A nanobody against L-ectoine synthase from Bordetella avium

The surface our nanobody covered on L-ectoine synthase from Bordetella avium was a stretch of beta sheet and its neighbouring loops, with charged side chains, nonpolar ones and exposed backbone lying close together. Every structure and outcome here was computed, and none was measured in an experiment.

The target sequence: MIVRNVKDVIGTPDEVRTDTWVSRRVLLKKDKMGFSFHETTIFPGTRTHIHYKNHLEAVWCIEGDGSIETIADGKRYDLGPGVVYALNEHDEHWLCGGKEPLRVICVFNPPLTGQEVHDADGVYALPQAETA

The starting nanobody: QWQLVESGGGLVQAGGSLRLSCTASGFTVSNNYVGWYRQTAGNEREWVAFIGFRGKINYADSVKGRFTISRDNAKNTVYLQMNSLKPEDTAVYYCAALDFTEGSRFHWGQGTPVTVSS

Modelled complex:
Amino acid sequence: MIVRNVKDVIGTPDEVRTDTWVSRRVLLKKDKMGFSFHETTIFPGTRTHIHYKNHLEAVWCIEGDGSIETIADGKRYDLGPGVVYALNEHDEHWLCGGKEPLRVICVFNPPLTGQEVHDADGVYALPQAETA
Amino acid sequence: QWQLVESGGGLVQAGGSLRLSCTASGFTVSNNYVGWYRQTAGNEREWVAFIGFRGKINYADSVKGRFTISRDNAKNTVYLQMNSLKPEDTAVYYCAALDFTEGSRFHWGQGTPVTVSS
Repeated sequence: MIVRNVKDVIGTPDEVRTDTWVSRRVLLKKDKMGFSFHETTIFPGTRTHIHYKNHLEAVWCIEGDGSIETIADGKRYDLGPGVVYALNEHDEHWLCGGKEPLRVICVFNPPLTGQEVHDADGVYALPQAETA
Repeated sequence: QWQLVESGGGLVQAGGSLRLSCTASGFTVSNNYVGWYRQTAGNEREWVAFIGFRGKINYADSVKGRFTISRDNAKNTVYLQMNSLKPEDTAVYYCAALDFTEGSRFHWGQGTPVTVSS
């Protein structure tokens, strides 16, 4: 059994910060759950280009506001408490912060190792180009 | 204790300029997501500009090209240079910093009022 407090991730290597978001990785590949489990905050007024080519992601929005814009069809969805989105086709998108910090819970399958390259501009957020 | 103190607000004619300052204590502005919101009477606060710890800057579309955010790490201070001011920019301007230690909540300054007359 694993019990962790996200507070204990702050300031450690398992907290990854960019200029558009911060991610606290509470379960990773080394934990052998078959998925990784993260708390992420998307900063207000930000716009991050994301294409997870090697992972599926499900996201549960728990606090704040924002939007997600899919690139394939150009649709935009408002995000806020209770909204869940799932990138079940490795969907390329823009993740946009709103007026208040968007706090979300993220599940990745397969799990992240915590070694994925982060990017100040979001361009290198594509996990396949840097970790293989 | 995280504290943010704004200054530099006031009355200015349309087309004029003001520079707002936000001095932080209890944390380092260069290690945090820091910036500015504004609020008009009867409305919710809206974000204006932010600077991230790597220096990436974001502006609201309504101020892009007119406002410039910057920071002075030696003074632990963030600035908002507001040029070409319009009556629509009239608001109380708040400095805000994102606190990662308690669920990613903003800490707010007291606000500095800006009035742009036509």

Residues are numbered sequentially along each chain, not by an antibody scheme. In each round, a script applied mutations to the best design so far.

Round one tried G52N+F53R+N58F+F106Y. In the binder's CDR2 loop, Phe53 lay against target Arg17 and Thr18, while Gly52 grazed target Asp19 and Asn58 grazed target Gly45 and Thr46. In CDR3, Phe106 rested on target Pro44 and Pro101. Built from the starting design, the variant was predicted to be by far the weaker binder. No reliable pose emerged, so repulsion between the new arginine and target Arg17 was only a possibility.

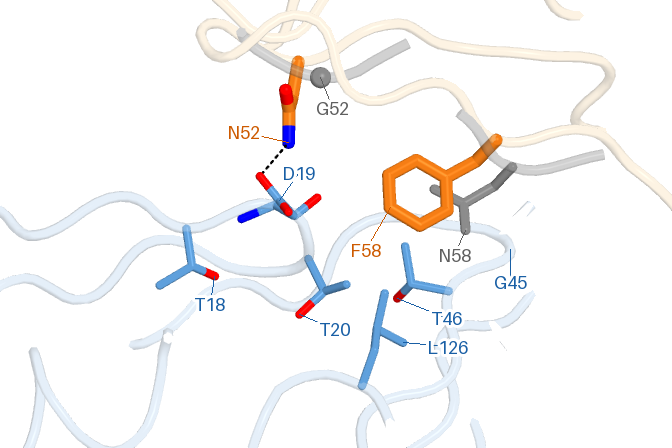
N58F and G52N near target Asp19, Gly45 and Thr46, with old side chains gray, new ones orange and target residues blue. These views use one predicted model apiece and draw its polar contacts as dashes; a bond that most other predictions lack is treated as absent in the text.

Round two tried Y33F+G52A+F100L. In CDR1, Tyr33 touched target Phe43 and Thr46 and hydrogen-bonded to the backbone of target Pro44. Binder Gly52 skimmed target Asp19, and Phe100 in CDR3 covered target Arg17, Val22 and Phe43. The computed verdict was neutral, so the starting design stayed. Binder Ala52 now pressed on target Asp19, but Phe33 lacked the hydrogen bond and Leu100 left target Phe43. Gains and losses may have cancelled.

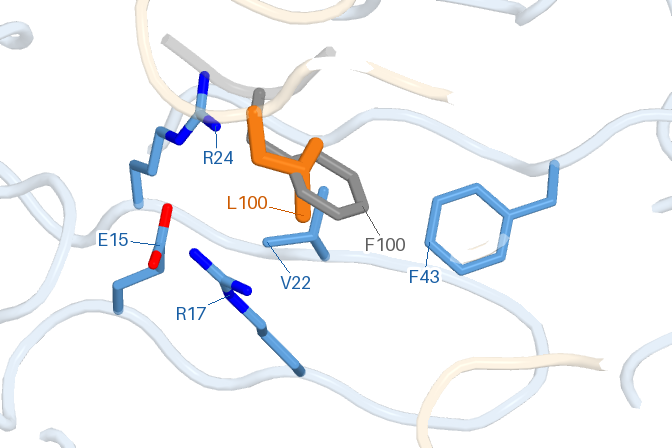
F100L beside target Arg17, Val22, Arg24 and Phe43.

Round three brought G55R+K56D+L98V+T101I. Binder Lys56 lay on target Asp19 and bonded to it through the main chain, with Gly55 alongside. Binder Leu98 touched target Phe43 and Pro101, and Thr101 brushed target Ile10. Against the target, the variant was predicted to perform worse than the starting design. Its placement was uncertain, though an aspartate so near target Asp19 could have been repelled.

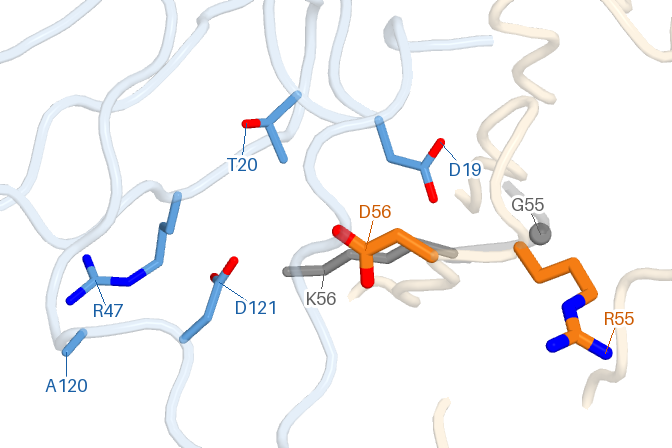
K56D and G55R near target Asp19, Thr20 and Asp121.

Round four combined Y33F+G52A+R54G+F106L. Binder Tyr33 and Phe106 both met target Pro44, while Gly52 bordered target Asp19 and Arg54 gave that aspartate a backbone hydrogen bond. The prediction was no gain and no loss, and the variant was set aside. Binder Ala52 gained contact with target Asp19 as Gly54 nearly lost it, and Leu106 kept only target Pro101. New contacts elsewhere, including binder Phe50 on target Pro44, perhaps compensated.

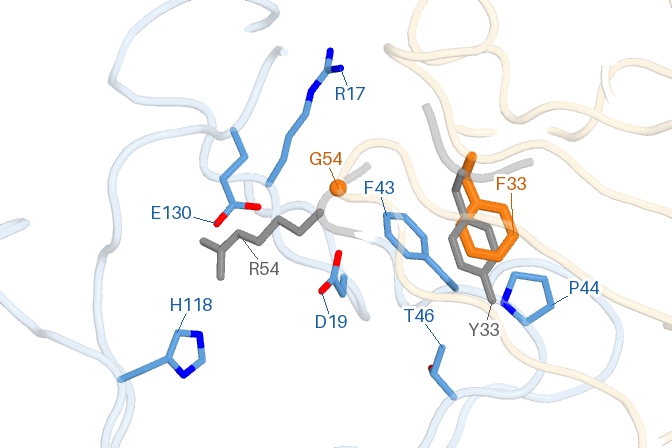
Y33F and R54G near target Asp19, Phe43 and Pro44.

Round five stayed within CDR2, with F53R+K56H+N58S. The backbones of binder Phe53 and Lys56 both bonded to target Asp19, and Asn58 only skirted target Gly45 and Thr46. Compared with the starting design, these mutations produced far looser predicted binding. There was no dependable pose to inspect. As in round one, an arginine introduced beside target Arg17 was a suspect, though it was never tested alone.

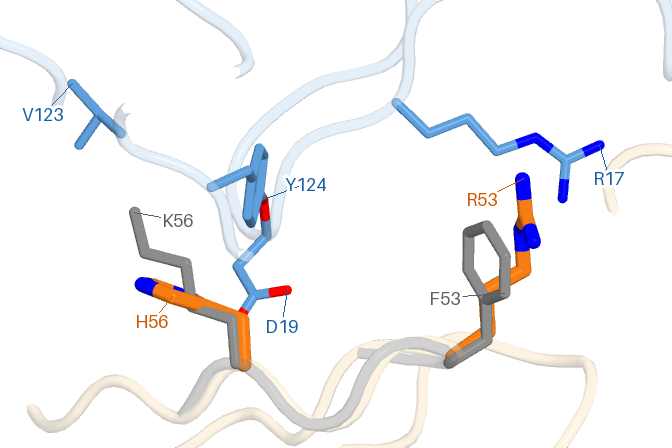
K56H and F53R with target Arg17, Asp19, Val123 and Tyr124, the old binder laid onto the new pose.

Round six paired F53E+S104Y. Binder Phe53 leaned on target Arg17 and Thr18, and Ser104 in CDR3 hydrogen-bonded to target Arg24 and Thr41. The pair was a predicted gain for binding and became the best design so far. Binder Glu53 formed a salt bridge with target Arg17, and Tyr104 spread across target Val22, Arg24, Thr41 and Phe43, taking over some packing from binder Phe100. Either the charge pairing or the ring's broad coverage could have helped.

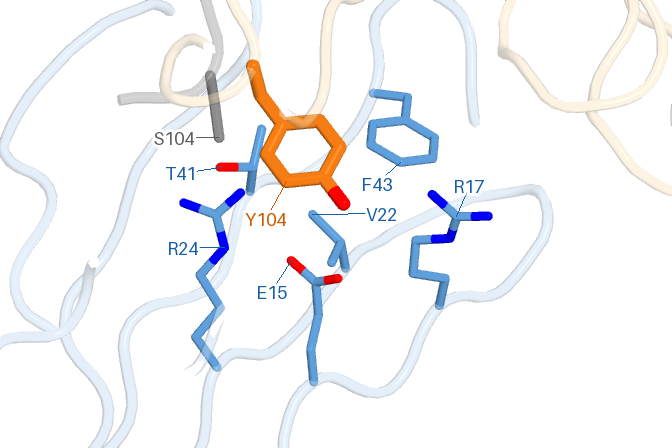
S104Y beside target Val22, Arg24, Thr41 and Phe43.

Round seven tried Y33F+R54S+Y104A. Binder Tyr33 and Arg54 bonded to the target backbone at Pro44 and Arg17 respectively, and Tyr104 covered the patch around target Val22. Built from the round six design, this was predicted to be much the weaker binder. It had no trustworthy pose, but giving up those bonds and a large ring together may have cost too much.

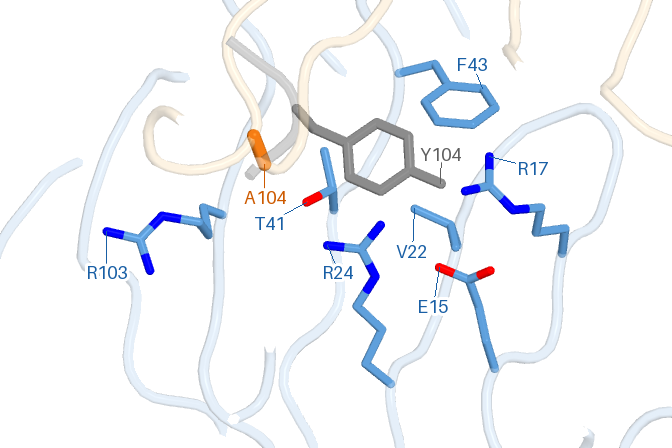
Y104A beside target Val22, Arg24, Thr41 and Phe43.

Round eight brought R54S+N58I+F100L+Y104G. Binder Arg54, Asn58 and Phe100 made hydrogen bonds with target Arg17, Gly45 and Arg24 respectively, while Tyr104 lay over target Val22 and Phe43. The modelled verdict was neutral, and nothing was carried forward. Binder Gly104 hardly reached the surface, but Leu100 settled onto target Arg17, Val22 and Phe43, and Ser54 bonded to target Asp19. The leucine seemingly filled in for the missing ring.

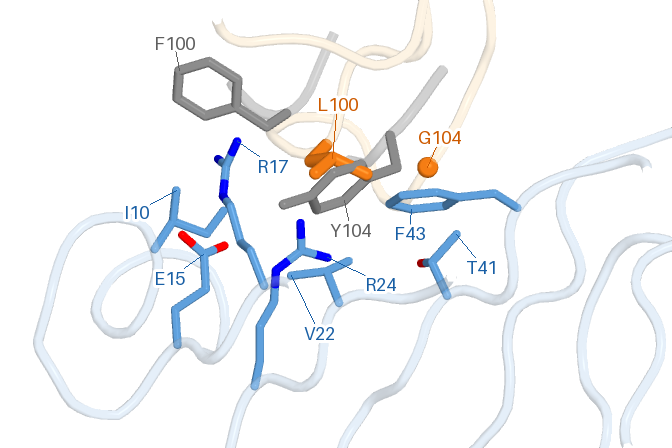
F100L and Y104G near target Arg17, Val22, Thr41 and Phe43.

Round nine tried E53F+R54N+N58I+Y104S. Binder Glu53 and Arg54 both held target Arg17, Asn58 bonded to target Gly45, and Tyr104 covered the target's sheet. Against the target, the variant was expected to perform slightly worse than the best design so far. The pose shifted, with binder Phe53 on target Arg17 and Phe43, Asn54 bonding to target Asp19 and Ser104 to target Thr41. These contacts perhaps fell just short of replacing the salt bridge and the tyrosine.

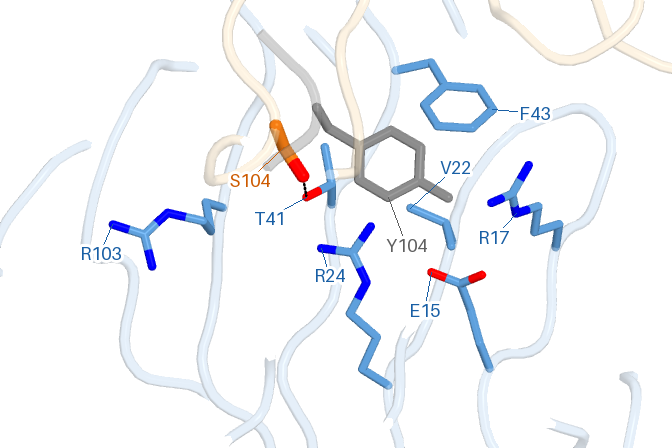
Y104S beside target Val22, Arg24, Thr41 and Phe43.

Round ten combined Y33F+E53F+L98I+Y104S. Binder Tyr33, Leu98 and Tyr104 all touched target Phe43, and Glu53 paired with target Arg17. This variant was one to drop, predicted to bind far worse. The salt bridge went, as did the bond from binder position 33 to target Pro44, and Ile98 missed target Pro101. Framework residues Tyr37 and Glu44 also lost their bonds to target Lys99, so the damage was probably spread across the interface.

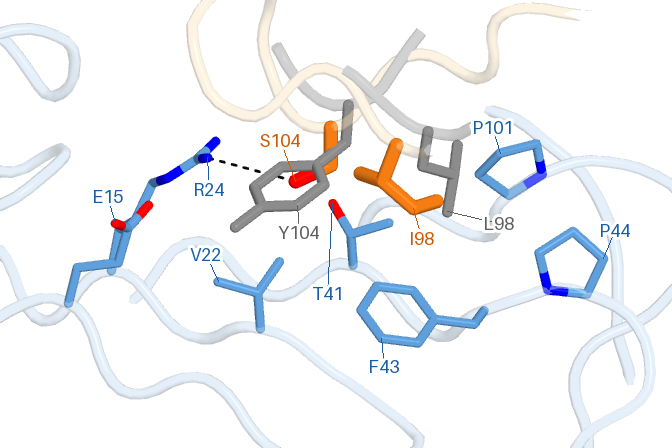
Y104S and L98I near target Arg24, Thr41, Phe43 and Pro101.

Round eleven was R54S+N58I+F100L+Y104S. Binder Arg54, Asn58 and Phe100 bonded to target Arg17, Gly45 and Arg24, and Tyr104 lay on target Val22 and Phe43. Compared with the best design so far, the mutations produced equivalent predicted binding and were not kept. Binder Leu100 again covered the vacated patch, and Ser104 bonded to target Arg24 and Thr41. Only that serine distinguished this variant from round eight's, suggesting that its hydrogen bonds added little over glycine.

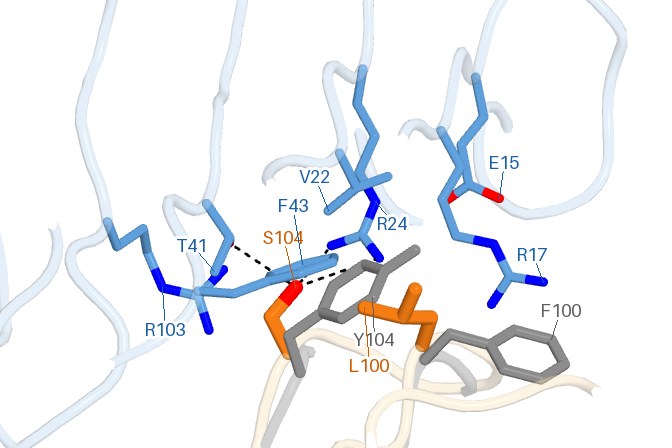
Y104S and F100L near target Arg17, Val22, Arg24 and Thr41.

Round twelve paired Y33F+F100L. Binder Tyr33 rested on target Phe43 and Pro44 and bonded to the latter's backbone, while Phe100 offered its own backbone to target Arg24. The pair was a large predicted loss for binding. Binder Phe33 kept the packing without the bond, and Leu100 touched target Arg17 and Phe43. Since the leucine had been tolerated elsewhere, the missing hydroxyl was the likelier cause, although rounds two and four had absorbed its loss in a different setting.

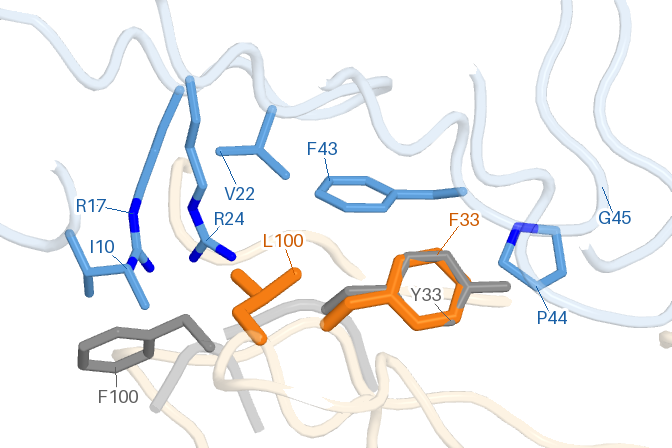
F100L and Y33F near target Arg17, Arg24, Phe43 and Pro44.

Round thirteen tried R54I+K56Y. Both binder residues sat against target Asp19, with Arg54 also bonding to target Arg17 and Lys56 touching target Thr20. Built from the round six design, the variant was computed to be a far weaker binder. Both replacements kept their backbone bonds to target Asp19, and Tyr56 even reached target Leu126, Pro127 and Thr131. Binder Phe106 left target Pro101, but the contacts did not readily explain so large a fall.

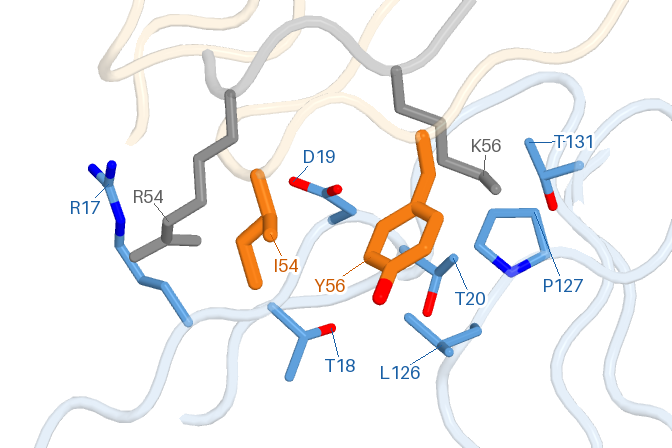
K56Y and R54I near target Asp19, Leu126, Pro127 and Thr131.

Round fourteen brought Y33F+G52A+R54G. Binder Tyr33 bonded to target Pro44, Gly52 grazed target Asp19, and Arg54 held target Arg17 and Asp19. The predicted verdict was a heavy loss, with no reliable pose. Removing the hydroxyl while giving CDR2 a flexible glycine at position 54 may have loosened separate anchors at once, though the starting design had tolerated these mutations alongside F106L.

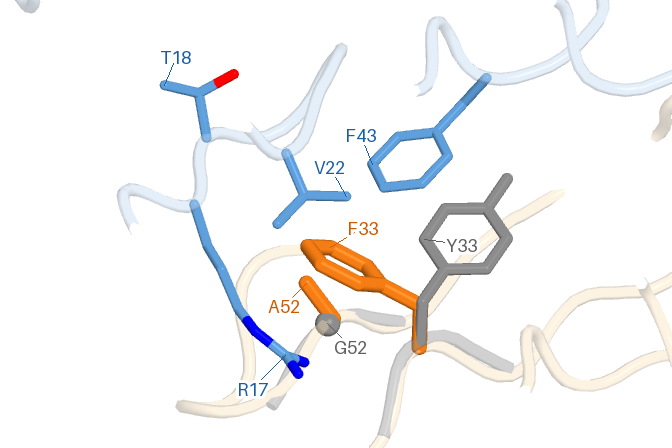
Y33F and G52A with target Arg17, Thr18, Val22 and Phe43, the old binder laid onto the new pose.

Round fifteen tried E53M+T101D+G103L+Y104A. Binder Glu53 paired with target Arg17, Thr101 had no lasting contact, Gly103 brushed target Arg24, and Tyr104 covered the target's sheet. Against the target, the variant was predicted to perform better, and it became the best design so far. Binder Leu103 reached Val6 and Lys7 at the target's helix and made a backbone bond to target Arg103. Binder Met53 lay on target Arg17 and Thr18, Asp101 grazed target Ile10, and Ala104 touched target Thr41, while Phe100 returned to target Val22 and Phe43. The added nonpolar contact at the helix plausibly helped, but no mutation was isolated.

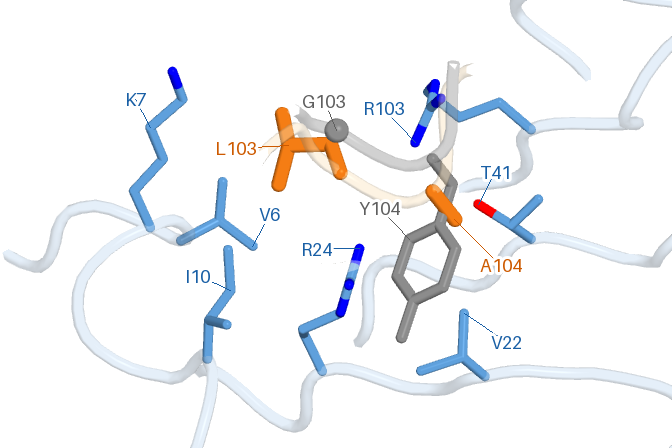
Y104A and G103L near target Val6, Lys7, Thr41 and Arg103.

Round sixteen combined G52A+K56N+F100L. Binder Gly52 and Lys56 flanked target Asp19, and Phe100 covered target Arg17, Val22 and Phe43. This variant was a keeper, predicted to bind better than the round fifteen design. Binder Ala52 packed against target Asp19, Asn56 bonded to it through both backbone and side chain, and Leu100 preserved the phenylalanine's contacts. A closer fit around the aspartate was a reasonable explanation, though the credit belonged to the set.

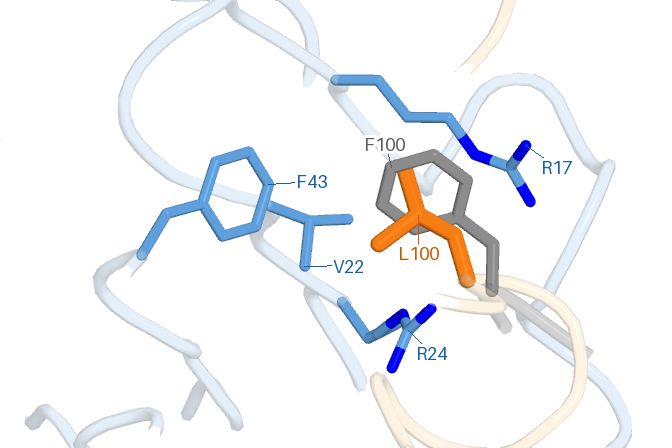
F100L beside target Arg17, Val22, Arg24 and Phe43.

Round seventeen tried Y33F+R54S+L103G+A104G. Binder Tyr33 bonded to target Pro44, Arg54 lay on target Asp19, Leu103 on target Val6, and Ala104 on target Thr41. Compared with the round sixteen design, the mutations produced much looser modelled binding. Binder Ser54 still held target Asp19, but Phe33 lacked its hydrogen bond and the glycines scarcely met the target. Lost packing and a floppier CDR3 probably contributed.

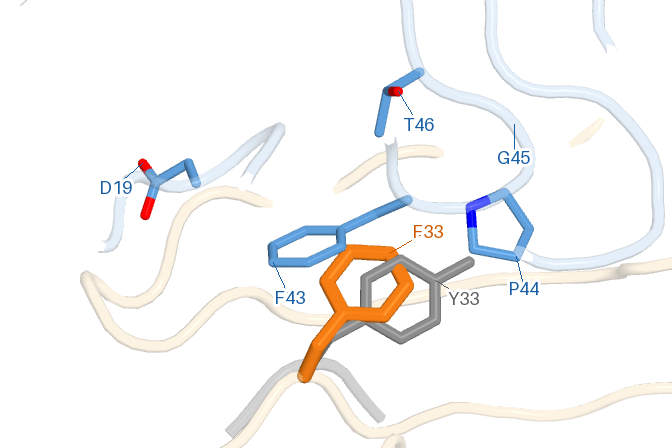
Y33F beside target Phe43, Pro44, Gly45 and Thr46.

Round eighteen brought N31R+Y33F+F106L. Binder Asn31 had no persistent contact, Tyr33 bonded to target Pro44, and Phe106 spanned target Pro44 and Pro101. The set was a predicted loss for binding. Binder Arg31 found no steady partner, Phe33 lay on target Phe43 and Thr46, and Leu106 kept only target Pro101. A weakened hold on target Pro44 may have mattered in this design.

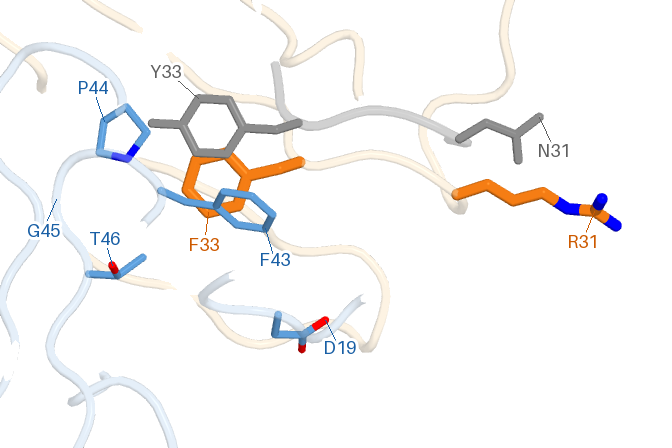
Y33F and N31R near target Asp19, Phe43, Pro44 and Thr46.

The overall best was therefore the round sixteen design, predicted to bind far better than the start. It carried G52A+F53M+K56N+F100L+T101D+G103L+S104A.

Its sequence: QWQLVESGGGLVQAGGSLRLSCTASGFTVSNNYVGWYRQTAGNEREWVAFIAMRGNINYADSVKGRFTISRDNAKNTVYLQMNSLKPEDTAVYYCAALDLDELARFHWGQGTPVTVSS

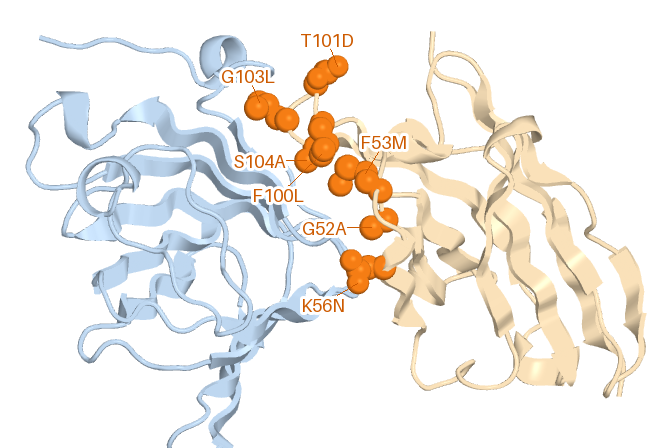
The whole final complex, with the target pale blue, the binder pale orange and side chains that differ from the start as orange spheres.

So what did this target want? The predictions favored a CDR2 wrapped around target Asp19, with backbone hydrogen bonds from binder positions 53 to 56, a small alanine at 52 and a polar asparagine at 56. They favored nonpolar cover for target Val22 and Phe43, supplied either by binder Tyr104 or, when that position was small, by leucine or phenylalanine at 100. In the best design, binder Leu103 extended the cover to target Val6, and Asp101 formed a salt bridge with target Arg17. Binder Tyr33 and Phe106 held target Pro44, while framework residues Tyr37, Glu44 and Trp47 gathered around target Lys99.

The predictions disfavored variants with arginine at binder position 53, aspartate at 56, isoleucine at 54 together with tyrosine at 56, or the best design's Leu103 and Ala104 cut back to glycine. From round six onward, every variant lacking the hydroxyl of binder Tyr33 also fared worse. Because the mutations came in groups, those warnings applied most firmly to the combinations tried.